The target was the InsJ-like helix-turn-helix domain-containing protein of insertion element IS150 from Lactiplantibacillus, possibly just one domain of it.

Target sequence: MQRGRRATYEERLAIVDYTLTHANNYQEAADKFNVSYPQVYTWVRKFKQQGAAGLVDHRGRPKQVKPES

The starting minibinder, 78 residues long: SRRLNRRIAREVHRIEREATATQAGAGGLSPAEQLAALREARRMLLRIRRQYYPRLNPRVKLLVRVAIYAVTIFIEQQ

The two are predicted to dock like this:
């Protein structure tokens, strides 16, 4: 089962690069990199909004409650 | 060589970080100044690609491509 797996920052960059150079074929990218279609869609959307910074994984620390963000 | 790849990767990271900060509004630049900075960043990345791409390893090639995509998208969003 390869749907919905975690992907590193470098993998997310590669996935976005592939998707953008292959006619935004999200499903082909998902299949090639063994990730889910929703993941590819989300990463491409964040990349278009924020560039590479939008692909950084901020879950490297335990969950904590922010008083206001 | 390893030195070339490290040098290019460092330069590409710096350019991309500055472009991302510009897009996020860092430095209080006017819209015209933001656009000019993003166009300069893209020009630098395209020059790097033209001059070095065949000699770069796959990971640094990816960094170059992604940085160019990001800056191009930021320009289009201005």
């Amino acid at each position: 089962m390869q749907r919905g797996r975690r992907a590193t920052y470098e993998e997310r960059l590669a996935i976005v690069d592939y998707t953008l150079t292959h006619a935004n074929n999200y499903q082909e990218a998902a299949d090639k990199f063994n990730v889910s279609y929703p993941q590819v869609y989300t990463w491409v959307r964040k990349f278009k909004q924020q560039g590479a910074a939008g692909l950084v994984d901020h879950r490297g620390r335990p969950k904590q409650v922010k008083p206001e963000s | 060589s390893r030195r070339l790849n490290r040098r290019i990767a460092r330069e590409v990271h710096r350019i991309e970080r500055e472009a991302t900060a510009t897009q996020a509004g860092a430095g209080g630049l006017s819209p015209a100044e933001q656009l000019a900075a993003l166009r300069e960043a893209r020009r630098m990345l395209l020059r790097i690609r033209r001059q070095y791409y065949p000699r770069l390893n796959p990971r640094v090639k990816l960094l170059v491509r992604v940085a160019i995509y990001a800056v191009t998208i930021f320009i289009e969003q201005q």

The site was mostly helical. One stretch of the target offered Glu10, Leu13, Ala14, Asp17, Leu20 and Thr21, mixing acidic and nonpolar side chains, and another ran from Phe47 through the loop residue Gly51 to Ala52. The binder laid its third helix across both. Each design was made from the best so far, called the template, and compared with it. All structures and binding effects here were computed, and would need experiments to confirm them.

The first design was L63V+R65K. Binder Leu63 had grazed target Leu13, while Arg65 formed a salt bridge with target Asp17. Given these replacements, the model expected diminished binding. It could not place the binder reliably. Lysine keeps the charge but lacks arginine's broad hydrogen-bonding group, which may have mattered, although valine could also have contributed.

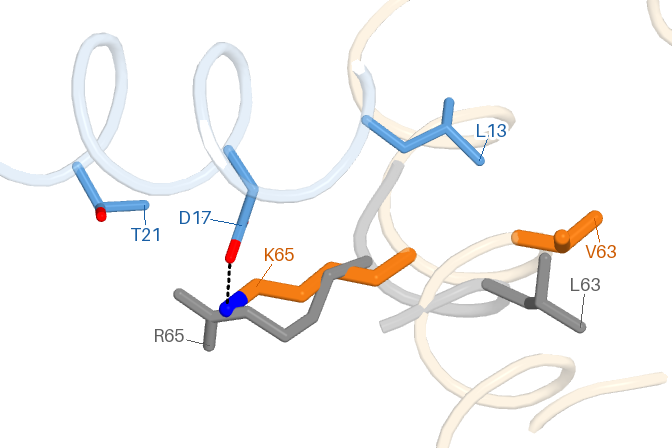
L63V+R65K beside target Leu13, Asp17 and Thr21, with old side chains gray, new ones orange and target residues blue. In every panel, a dashed line is a polar contact in that particular model; only those that persist from model to model count as bonds in the text.

In E16Y+L62M, binder Glu16 on the first helix had lightly touched target Ala52 and Ala53, and Leu62 had rested against target Leu13, Ala14 and Asp17. With this pair in the binder, predicted affinity fell. No dependable pose emerged, so the bulky tyrosine and the flexible methionine both remained suspects.

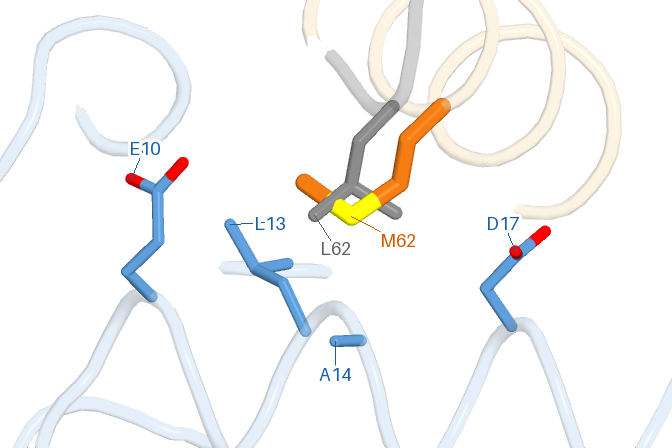
L62M with target Glu10, Leu13, Ala14 and Asp17.

E16P+R65K revisited the binder's glutamate near target Ala52 and its arginine paired with target Asp17. The model estimated that the pair weakened binding. The binder's placement was uncertain. Proline tends to disrupt helices, but this design shared R65K with the first, and neither replacement was tested alone.

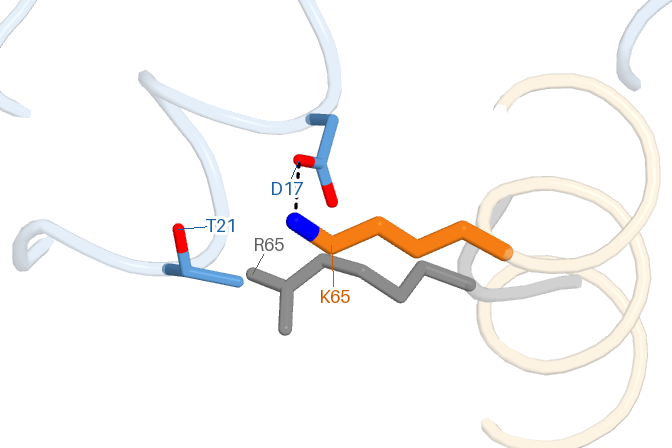
R65K near target Asp17 and Thr21.

I73D changed a binder isoleucine that lay against target Phe47 and Lys48. Binding was expected to decline, and the model settled on no clear arrangement. Aspartate might seem a good partner for the lysine, but it probably made a poor substitute for a hydrocarbon surface beside the aromatic ring.

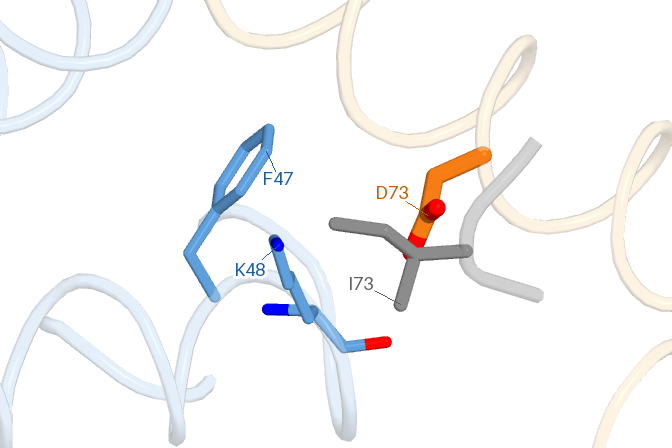
I73D facing target Phe47 and Lys48.

T20E+I73M replaced the same isoleucine along with binder Thr20, which had brushed target Gln50 and Ala53. Computed affinity dropped, with no trustworthy contacts to inspect. Methionine is nonpolar but may have fitted less snugly, or the added charge at position 20 may have been unwelcome.

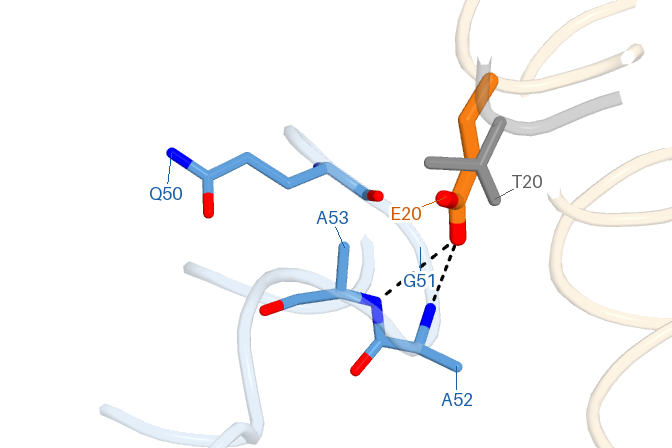
T20E alongside target Gln50, Gly51, Ala52 and Ala53.

K61Q+L63I altered binder Lys61, which had no persistent target contact, and Leu63, at the edge of target Leu13. The model estimated that the pair boosted binding, and this design became the template. Neither new residue touched the target steadily, although binder Thr20 now settled against target Gln50. The benefit may have been indirect, since contacts at the replaced positions did not explain it.

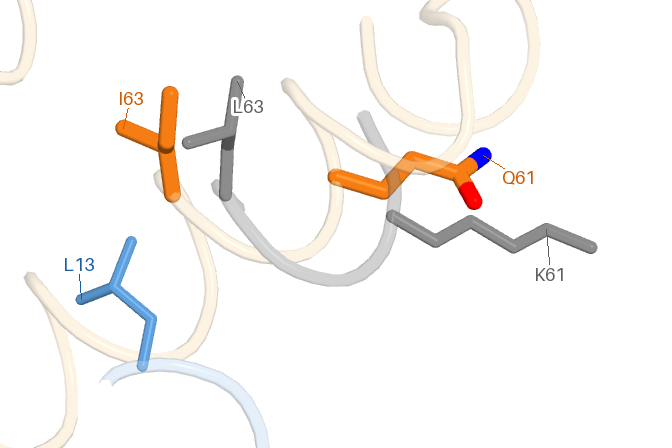
K61Q+L63I shown with target Leu13.

Next came V66H+A70I. Binder Val66 had nestled against target Leu13 and Phe47, and Ala70 against that same phenylalanine. Given these replacements, the model expected greatly diminished binding. It found no convincing pose. Both side chains grew, and one became more polar, so crowding of a close nonpolar fit was a plausible cause.

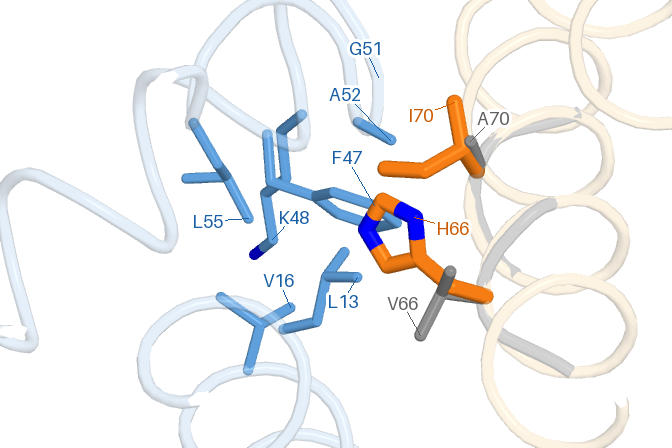
V66H+A70I laid onto the template's pose, among target residues including Leu13, Phe47, Gly51 and Ala52.

I73Y put an aromatic ring where the binder's isoleucine met target Phe47 and Lys48. Predicted affinity fell sharply, and the binder could not be positioned with confidence. Together with the aspartate and methionine designs, this suggested that the position suited a compact, branched, nonpolar side chain.

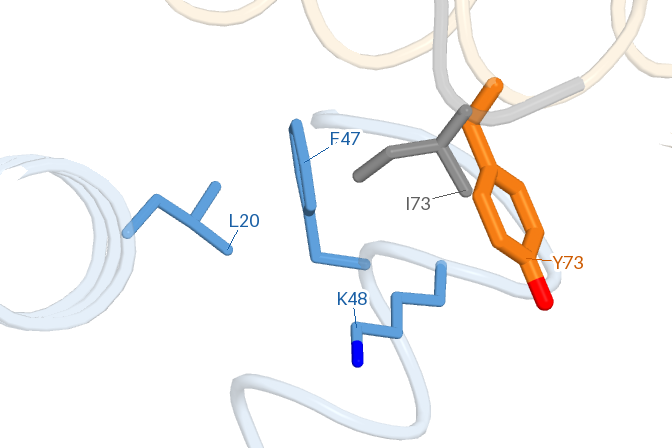
I73Y with target Leu20, Phe47 and Lys48.

F74L replaced a binder phenylalanine that, in this template, only skimmed the target from Phe47 to Gly51. The model estimated a large loss of binding and gave no reliable structure. Such light contacts did not explain so large an effect, though the broad ring may have covered surface that leucine could not.

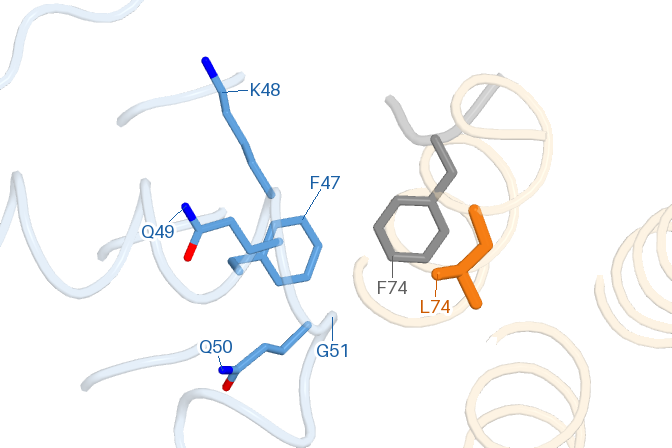
F74L beside the target stretch from Phe47 to Gly51.

In E16Q+A70E, binder Glu16 had lain against target Gly51 and Ala52, hydrogen bonding to the latter's backbone, while Ala70 touched target Phe47. Binding was expected to be much weaker. Gln16 made no steady contact, and Glu70 took over the backbone bond while touching target Phe47, Gly51 and Ala52. Binder Thr20 also lost target Gln50. The relocated bond perhaps failed to repay the cost of drawing a charge out of water beside the ring, though either replacement could have been responsible.

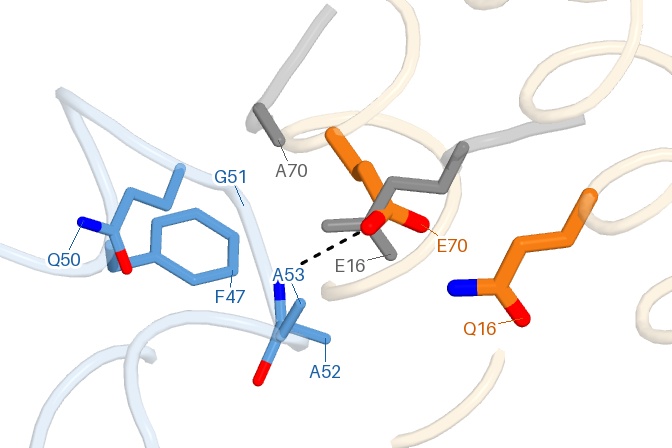
E16Q+A70E with target Phe47 and Gln50 through Ala53.

R59P+Q77V replaced binder Arg59, which formed a salt bridge with target Glu10, and Gln77, which just reached target Lys48. With both in place, modelled affinity fell. Neither new residue held a target contact. Losing the charge pair was a likely contributor, but valine's poor helix propensity could also have counted.

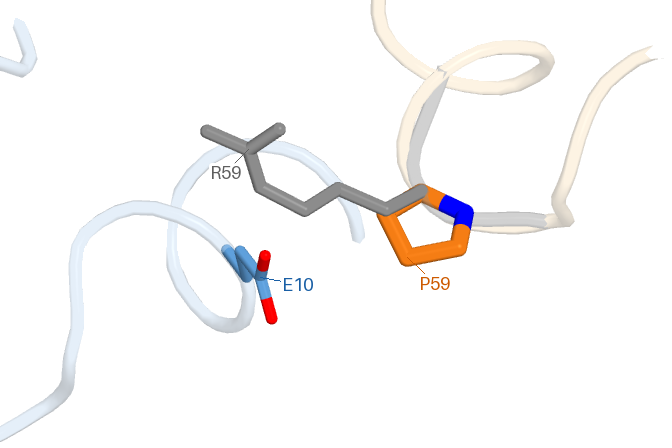
R59P near target Glu10, with the old binder laid onto the new pose.

V66D+Q77W changed the binder's valine against target Leu13 and Phe47, and its glutamine near target Lys48. The model estimated that the pair severely diminished binding. The pose was unresolved. As with histidine earlier, a polar group at position 66 probably suited its nonpolar neighbors poorly, although both designs carried a second replacement.

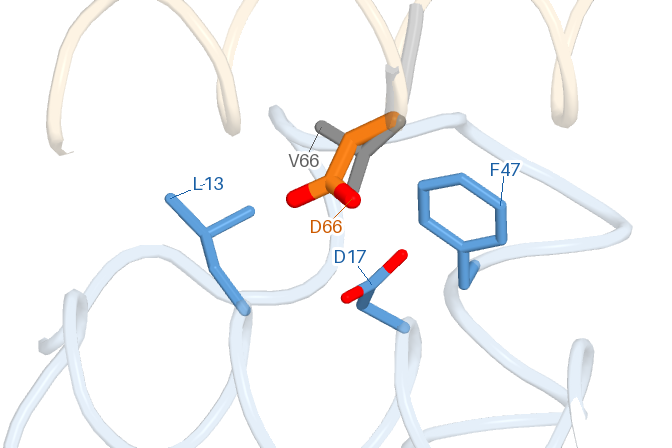
V66D laid onto the template's pose, with target Leu13, Asp17 and Phe47.

T20S+I63L trimmed binder Thr20, which leaned on target Gln50, and returned Ile63, which lacked a steady contact, to leucine. Given this pair, the model expected improved binding, and it became the template. Ser20 hydrogen bonded to the backbone of target Gln50, and Leu63 again grazed target Leu13. The smaller serine may have positioned its hydroxyl more easily, though its effect was not isolated.

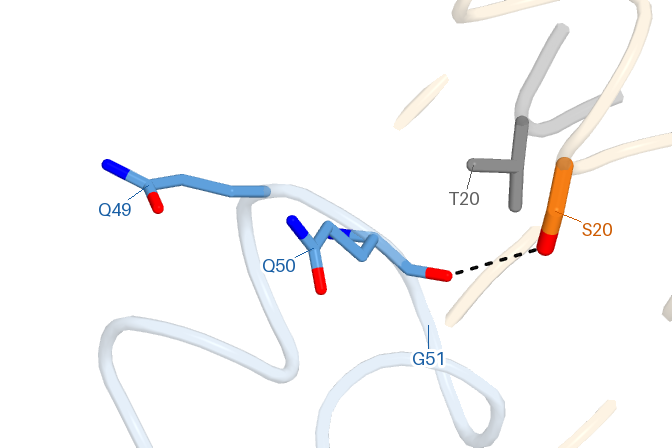
T20S beside target Gln49, Gln50 and Gly51.

L62I moved the branch point of the binder side chain covering target Leu13, Ala14 and Asp17. Predicted affinity held about level, and the template stayed. Ile62 kept Leu13 and Asp17 but lost Ala14. Elsewhere in the binder, Val66 gained target Asp17, Tyr69 switched its hydrogen bond from target Asp17 to Thr21, and Ile73 lost target Phe47. These shifts apparently balanced out.

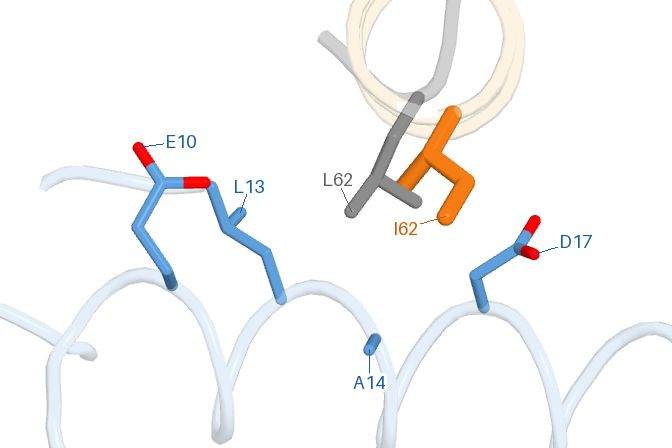
L62I with target Glu10, Leu13, Ala14 and Asp17.

Y69H replaced a binder tyrosine that hydrogen bonded to target Asp17 and pressed against it, Leu20, Thr21 and Phe47. The model estimated that this greatly boosted binding, making it the template. His69 kept the hydrogen bond and all those neighbors except Thr21, while binder Arg59 lost its packing against target Glu10 but retained the salt bridge. Contacts alone did not explain the gain. Perhaps the shorter ring reached Asp17 with less strain.

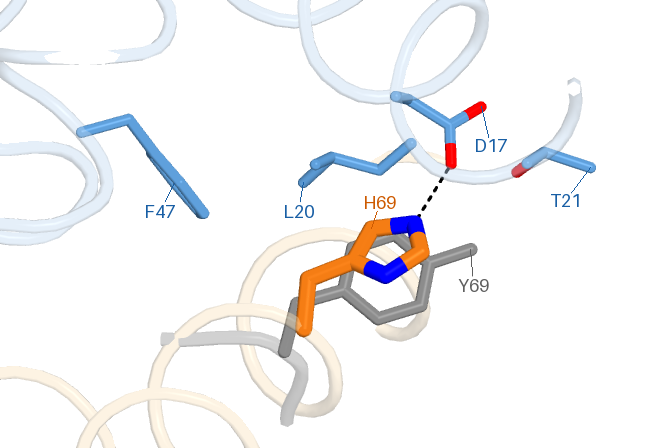
Y69H among target Asp17, Leu20, Thr21 and Phe47.

E16L+L62I replaced binder Glu16, hydrogen bonded to the backbone of target Ala52, and Leu62, seated on target Leu13, Ala14 and Asp17. The model expected far weaker binding and offered no secure pose. Because L62I alone had been tolerated in the previous template, suspicion fell on Leu16, whose side chain cannot hydrogen bond.

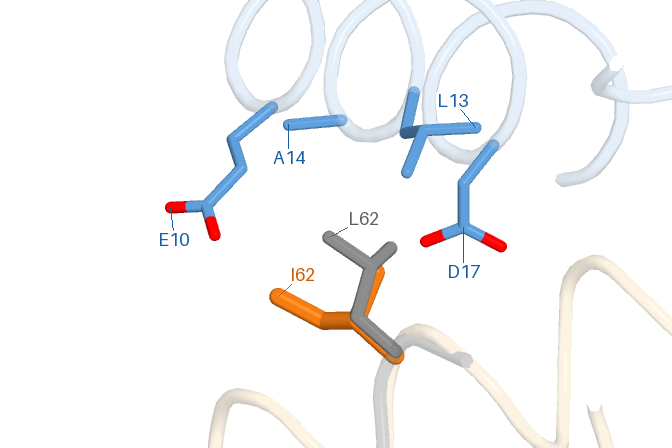
L62I laid onto the template's pose, with target Glu10, Leu13, Ala14 and Asp17.

The best design overall carried T20S+K61Q+Y69H. It had a confidently modelled interface and was predicted to bind far better than the start.

Its sequence: SRRLNRRIAREVHRIEREASATQAGAGGLSPAEQLAALREARRMLLRIRRQYYPRLNPRVQLLVRVAIHAVTIFIEQQ

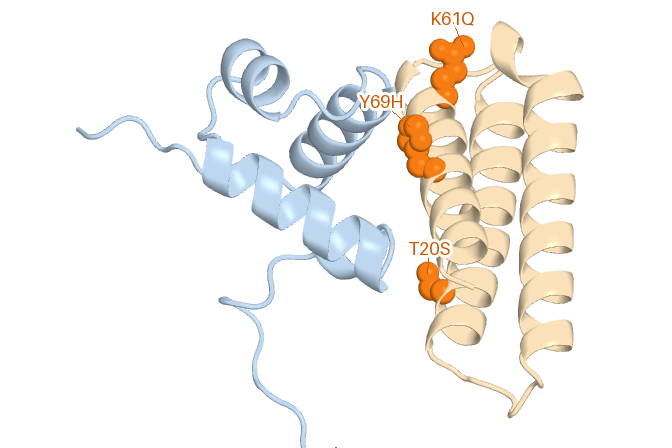
The whole final complex, with the target pale blue, the binder pale orange and side chains that differ from the start as orange spheres.

The predictions favored a binder whose third helix presented a closely fitted nonpolar face: leucine or isoleucine at 62 against target Leu13, compact Val66, Ala70 and Ile73 around target Phe47, and aromatic Phe74 by target Gln50. Polar contacts framed this face. Binder Arg59 and Arg65 paired with target Glu10 and Asp17, and His69, the clearest single improvement, hydrogen bonded to Asp17. Binder Glu16, Ser20 and Gln77 bonded to the target backbone at Ala52, Gln50 and Lys48, respectively. The predictions disfavored aspartate or tyrosine at binder position 73 and leucine at 74. Less certainly, because those replacements came in pairs, they also argued against polar or larger residues at 66 and 70, and against giving up Glu16 or either interface arginine.